Side-chain changes in a minibinder against a Leyella lascolaii START-like protein

The starting design is a 78-residue minibinder that lays its second helix, and the loop leading into it, against a START-like domain-containing protein from Leyella lascolaii. Nothing here was measured: the structures and the effects on binding all come from computational prediction.

Target sequence: MKKEKIVIEQRLNSKSPNIIWNLIGTPEGMGKWLADEIEQENDRLTFTWGKVWSNHEIRHARVIECEKFCNIRFVWEDEKEENTYVDLRMERNTLTGDFTLHITDFAEEEDVDALQSIWAENMKRLHHTSGL

Starting binder sequence: GEEEIDKFFKNFKFDPPKRRYYRAKISKILEKFVELGISLEEVLEMVEKEAKKYGVDPDDLKVLKEMFKEVYEEVKNR

In silico complex, binder last:
């Protein structure tokens, strides 16, 4: 089954590469907006959504790229489709000093709208928790 | 309407890794229902009807009904 590429761009309210990198490139930071908890052991990330005493979801990923102040890219371990990934990339506008977050993800056609809604909620959470 | 719930259950097979996708799809459906003043009880009746139509496993239906209930309250409180 073919998956479609989704690209989301979001201008951020920070000119600090350290603040942004701590939020997108570390498990503690990603746990503030991408999931309710993220743990990392070596190149393996474990995402948890929901509460332990109710319905919750755990998903594992493997980091395949990580360059400080640039991007982190990971692949879900349960993913069957080749050449899919999640990429979180920060890019600075040299004229304004503002950063943009570039998100790349993949979904089956029937799930594209749902995935876009999920990222929209993640971005709301990023703004709420960090001001970005 | 009821056709959006029908579409949700057509060819449905509960896949635990996709829970967040189901919640997102349900949220889209329920935004319309809440806007139209459709009650939670009416929503759950439609859910049960459509799930039975497509033979959804009773244990999965229990999880899904709770999910619809949770999302309905979230949407109503926006």
């Amino acid at each position: 089954m073919k998956k479609e590429k989704i690209v989301i761009e979001q201008r951020l309210n920070s000119k600090s590469p350290n603040i942004i990198w701590n939020l997108i490139g570390t498990p503690e930071g990603m746990g503030k907006w991408l999931a309710d908890e993220i743990e990392q052991e070596n190149d393996r990330l474990t995402f948890t959504w929901g509460k332990v005493w109710s319905n919750h979801e755990i998903r594992h990923a493997r980091v395949i790229e990580c360059e400080k102040f640039c991007n982190i890219r990971f692949v879900w371990e349960d993913e069957k489709e080749e050449n899919t990934y999640v990429d979180l990339r920060m890019e600075r506008n040299t004229l304004t000093g503002d950063f943009t977050l570039h998100i790349t993800d993949f979904a089956e056609e029937e799930d594209v709208d749902a995935l876009q809604s999920i990222w929209a909620e993640n971005m709301k959470r990023l703004h709420h928790t960090s001001g970005l | 309407g009821e056709e959006e719930i029908d579409k949700f259950f057509k060819n449905f097979k509960f896949d635990p890794p996709k829970r967040r996708y189901y919640r997102a799809k349900i949220s889209k459906i329920l935004e319309k229902f809440v806007e139209l003043g459709i009650s939670l009880e009416e929503v759950l009746e439609m859910v049960e009807k459509e799930a039975k139509k497509y033979g959804v496993d009773p244990d999965d239906l229990k999880v899904l009904k709770e999910m619809f209930k949770e999302v309905y309250e979230e949407v109503k409180n926006r």

In the binder's loop, K18 forms salt bridges with the target's E108 and D111. On helix 2, R20 rests against the target's strand residues W49 and E57 and reaches I118 on a target helix. Y21 lies along that helix, over D111, L115 and I118. A24 and K25 both touch the target's A114, and K25 also pairs with D111. Each variant is built on, and compared with, the best design so far, which I call the reference. All mutations are in the binder.

Should the binder carry K25→Y, its predicted affinity will fall. The lysine on helix 2 pairs with the target's D111 and leans on A114, whereas the tyrosine variant cannot be placed reliably. Trading a flexible cation for a neutral ring probably suits this acidic surface poorly.

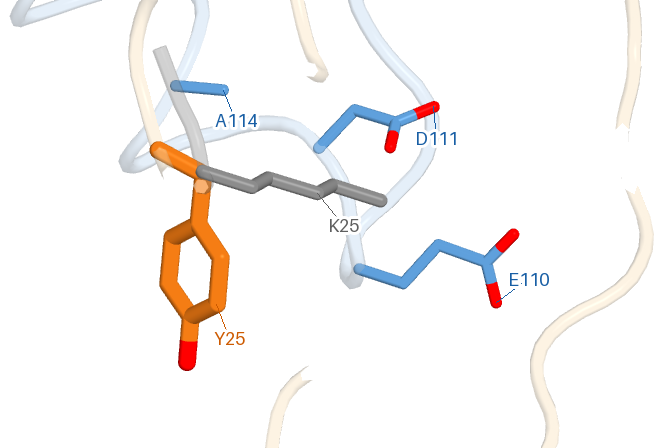
K25→Y near target E110, D111 and A114, with the old side chain gray, the new one orange and target residues blue. Only one of the repeated predictions is pictured each time, with dashes for its possible hydrogen bonds; a bond that most other predictions lack is treated as absent in the text.

Where R20→K is made, modelled affinity slips. The arginine lies against the target's W49, E57 and I118, and with lysine the binding mode becomes uncertain. Since the charge is kept, I suspect arginine's extra reach and flat guanidinium group matter beside the tryptophan.

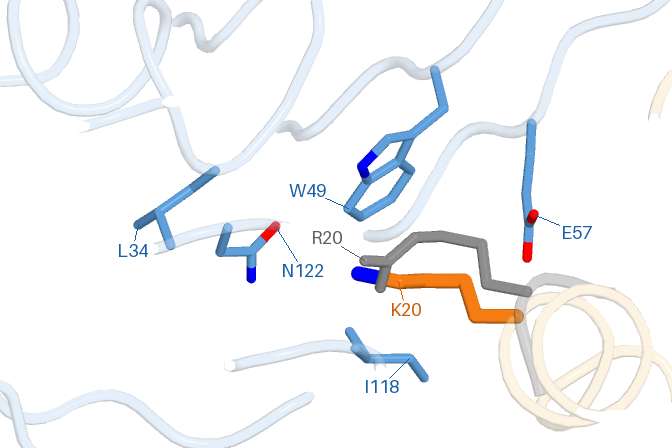
R20→K with target W49, E57 and I118.

Put simply, P16→F + R19→T is predicted to leave the binder sticking about as before. P16, in the loop, only grazes the target's E57, and phenylalanine finds no lasting partner. On helix 2, threonine skims the target's N55 and E57 much as arginine did. The binder's R20 gains a salt bridge and a backbone hydrogen bond to E57, but leaves I118 and nears the positive R59. These shifts may cancel, and the starting design remains the reference.

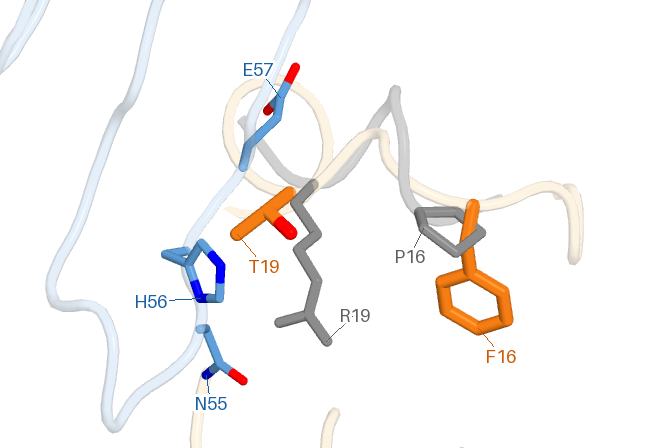
P16→F + R19→T with target N55, H56 and E57.

With E70→F, affinity is expected to fall. This helix 4 glutamate merely brushes the target's N55, yet the phenylalanine variant has no dependable pose. So faint a contact does not explain the loss.

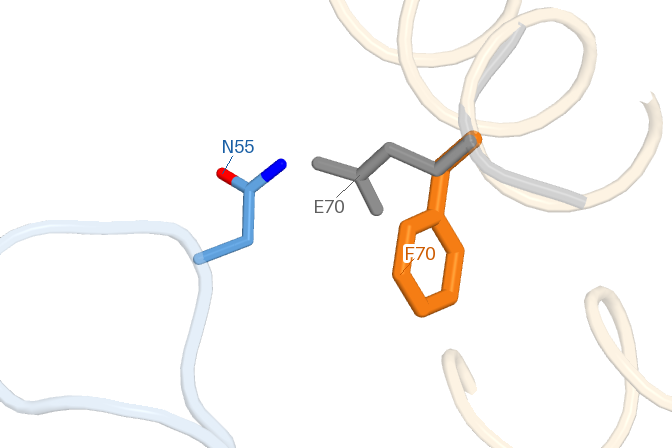
E70→F near target N55, with the variant laid onto the earlier design's pose.

Where P17→H is made, predicted affinity climbs sharply. The loop proline hardly reaches the target's E57 and D78, while histidine settles against D78. The binder's R20 forms a salt bridge with E57, though it moves off I118 and toward R59, and Y21 picks up A114. A polar ring plausibly suits this charged patch, and removing proline may also let the loop adjust. This variant becomes the reference.

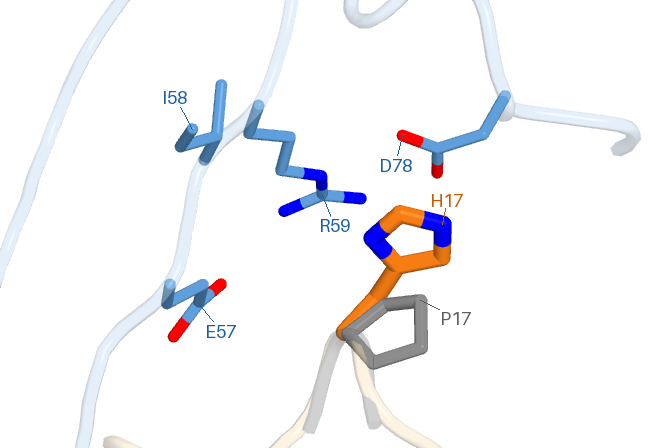
P17→H with target E57, I58, R59 and D78.

R20→V should make the binder stick far less tightly, according to the prediction. Arginine now both rests on the target's W49 and pairs with E57, and with valine no convincing pose emerges. A short, neutral side chain removes the repulsion from the target's R59, but presumably gives up much more.

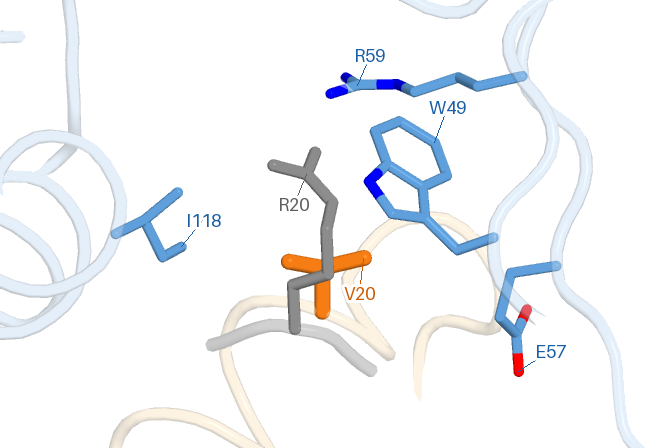
R20→V with target W49, E57, R59 and I118.

Should the binder carry K65→L, its computed affinity will hold roughly steady. Neither residue keeps any contact with the target from this spot on helix 4, so the interface has little reason to notice. The reference keeps its lysine.

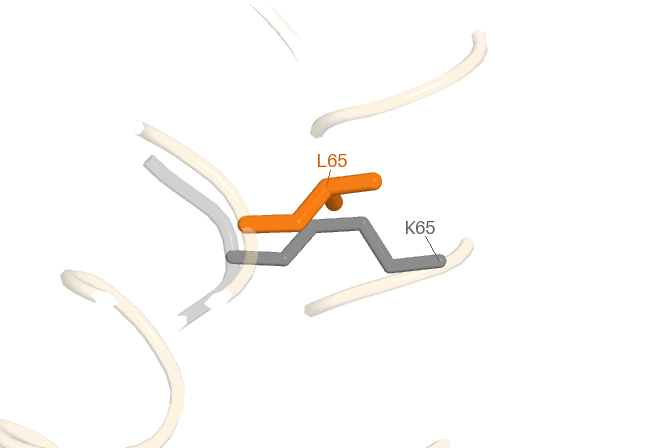
K65→L, with no target residue close enough to be drawn.

Where M67→E is made, modelled affinity drops. The helix 4 methionine has no consistent target contact, and glutamate just reaches the target's N55. The binder's R19 gains packing on N55 and a hydrogen bond to its backbone, and R20 gains a backbone hydrogen bond to E57. The contacts alone would suggest a gain, so they do not account for the result.

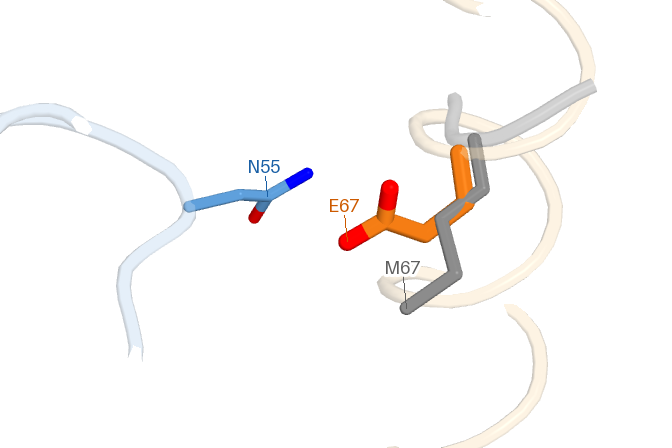
M67→E beside target N55.

Put simply, K18→A is predicted to loosen the binder's hold greatly. The loop lysine bridges the target's E108 and D111, and alanine engages neither. The binder's R19 comes to rest on the target's N55, but that seems poor compensation for leaving the acidic pair without this partner.

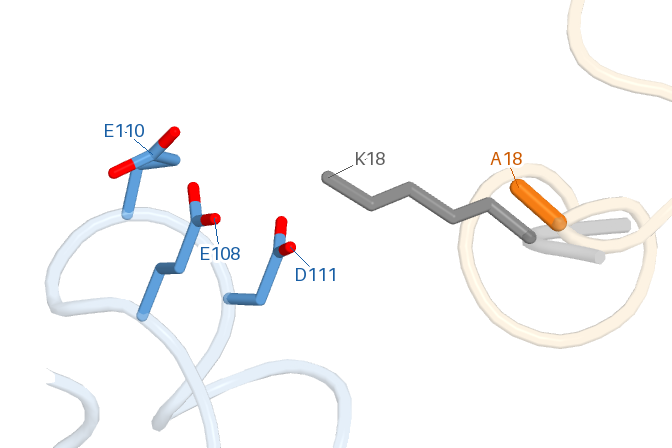
K18→A with target E108, E110 and D111.

With R19→I, affinity is expected to rise. Both side chains lie against the target's E57 from the start of helix 2, so the visible difference is next door: the binder's R20 adds a backbone hydrogen bond to E57 and regains I118. Isoleucine may seat this turn better, although the earlier threonine, also branched, brought no gain alongside P16→F. R19→I joins P17→H in the reference.

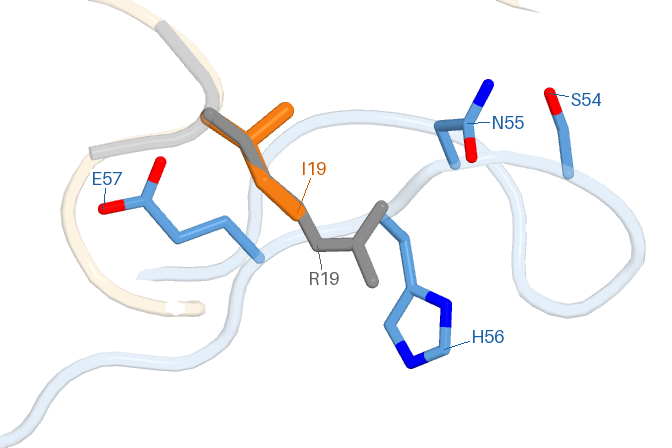
R19→I with target S54, N55, H56 and E57.

Where R20→V is made on this new background, predicted affinity plunges. The arginine here spans the target's W49 and I118 and holds E57 by both salt bridge and backbone hydrogen bond. With valine the binder again lacks a reliable placement, so the improved neighbour apparently cannot stand in for it.

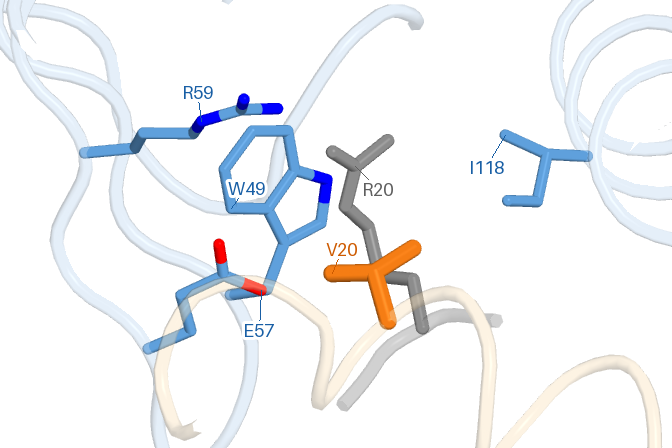
R20→V on the I19 background, with target W49, E57, R59 and I118.

K18→I makes the modelled binder stick much less tightly. Isoleucine gives up the salt bridges to the target's E108 and D111 and only skims E57 and R59. The binder's R20 shifts its packing from I118 to E57, and K25 lifts off A114. Hydrophobic bulk appears to be no substitute for charge in this part of the loop.

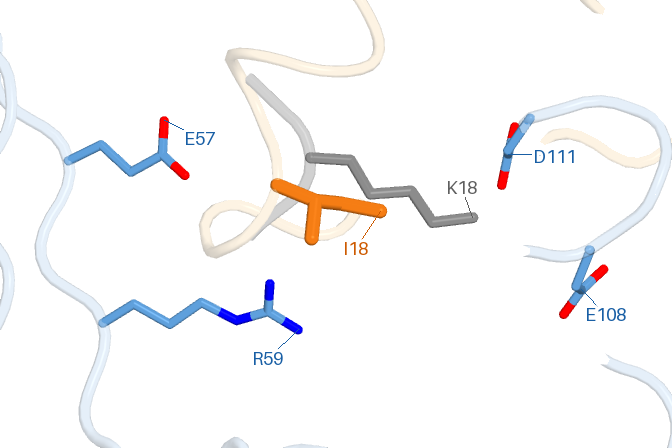
K18→I with target E57, R59, E108 and D111.

Should the binder carry V63→I, its predicted affinity will stay about level. Both residues just graze the target's N55 from helix 4, and the added carbon finds nothing more to touch. Valine stays.

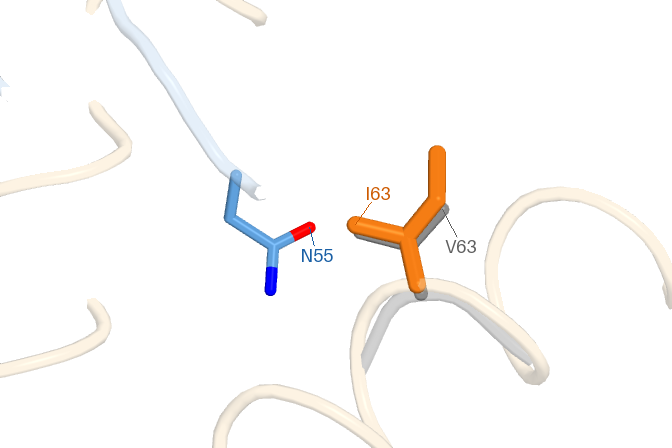
V63→I beside target N55.

Where P16→R is made, computed affinity is essentially preserved. Like the loop proline, arginine makes only glancing contact with the target's E57, and no salt bridge forms. A charge near an acid seems to earn little unless the two actually meet, and the mutation is not kept.

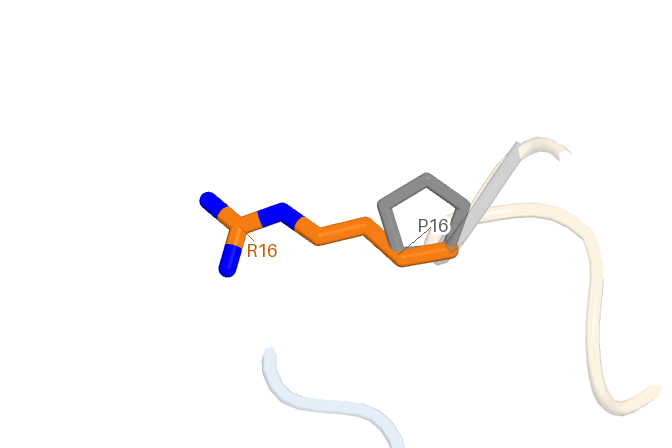
P16→R, with no target residue close enough to be drawn.

Put simply, H17→R is predicted to weaken the binder's grip. In the reference, the loop histidine lies against the target's R59 as well as D78. Arginine makes a salt bridge with D78, and the binder's R20 adds packing on E57, but position 17 loses its contact with R59. A compact, mostly neutral ring probably fits beside these opposite charges better than a long cation does.

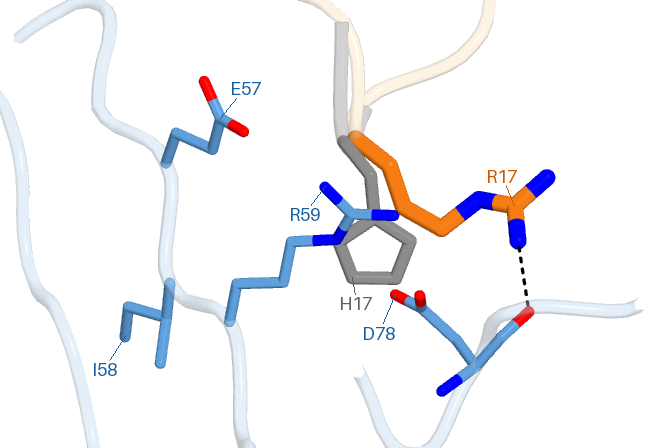
H17→R with target E57, I58, R59 and D78.

With Y21→I + K28→F, affinity is expected to rise. Both sit on helix 2. Isoleucine keeps the tyrosine's contacts with the target's D111, L115 and I118 and also covers A114. Where K28 scarcely reached the target's D113 and S117, phenylalanine lies against both, and against A114 too. The binder's I19 also gains a backbone hydrogen bond to E57. A longer nonpolar face along the target helix is a reasonable explanation, though neither mutation can be credited alone. Both enter the reference.

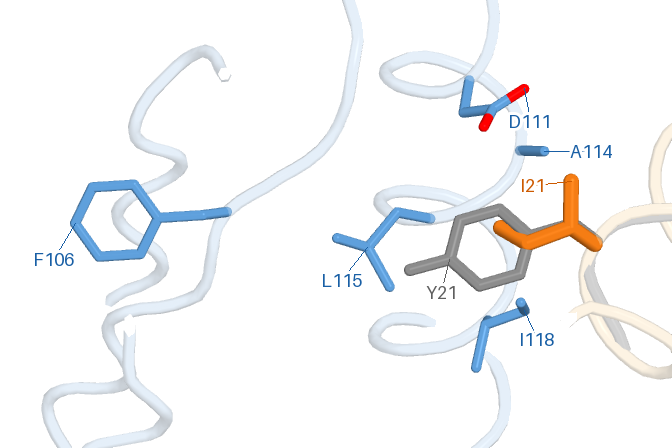
Y21→I with target F106, D111, A114, L115 and I118.

Where K18→L is made, modelled affinity falls steeply. Leucine finds no stable contact in place of the salt bridges to the target's E108 and D111. The binder's I19 also comes away from the target's E57, and both I19 and R20 lose their backbone hydrogen bonds to it. The lysine therefore seems to help hold its neighbours against the strand.

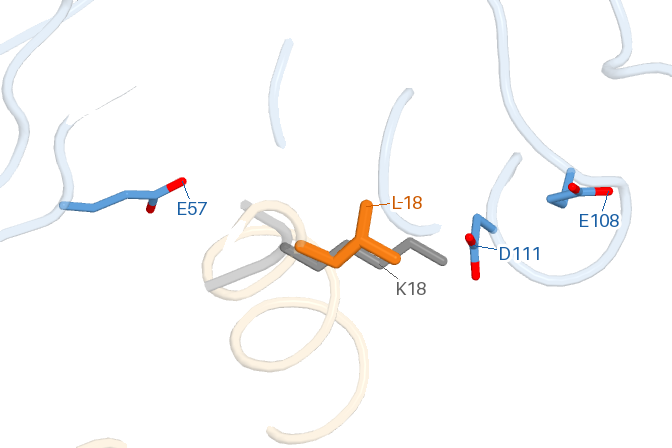
K18→L with target E57, E108 and D111.

H17→Y + K18→N is predicted to make the binder stick far less tightly. Tyrosine keeps the histidine's contacts with the target's R59 and D78, but asparagine lets go of E108 and D111, and the backbone hydrogen bonds from the binder's I19 and R20 to E57 disappear. Given the other substitutions at 18, losing the lysine is the likely cause, though tyrosine's own effect is not isolated.

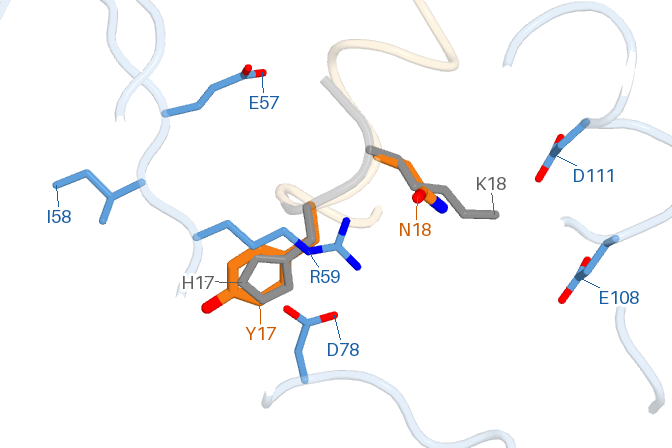
H17→Y + K18→N with target E57, R59, D78, E108 and D111.

The best design of the run carries P17→H + R19→I + Y21→I + K28→F. Its predicted binding is far better than that of the start, and its interface is modelled with confidence.

Final binder sequence: GEEEIDKFFKNFKFDPHKIRIYRAKISFILEKFVELGISLEEVLEMVEKEAKKYGVDPDDLKVLKEMFKEVYEEVKNR

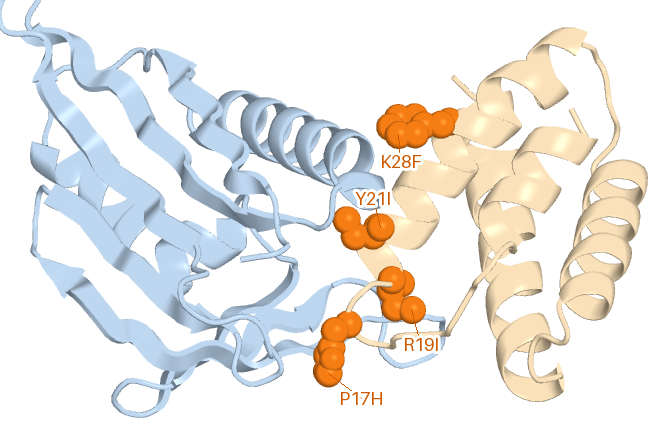
The whole final complex, with the target pale blue, the binder pale orange and the side chains that differ from the start as orange spheres.

For this target, the predictions favor positive charges in specific places along the binder's loop and second helix. Lysine at 18 meets the target's E108 and D111, and every variant with a neutral residue there fares far worse. Position 20 calls for arginine in particular, lying on the target's W49 and I118 and pairing with E57, even with R59 nearby. Lysine at 25 holds the target's D111 and, in the final model, hydrogen-bonds to the backbone of E110.

Around those charges, the predictions favor close packing. Histidine suits binder position 17, against the target's R59 and D78, and isoleucine suits 19, against E57. Isoleucine at 21 and phenylalanine at 28, tested only together, flank the small A24 and cover the target helix around A114.

They argue against neutral residues at 18, lysine or valine at 20, tyrosine at 25, and proline or arginine at 17. The changes tried at binder positions 16, 63 and 65 offer little, and glutamate at 67 and phenylalanine at 70 are best avoided even though both sites lie at the margin of the modelled interface.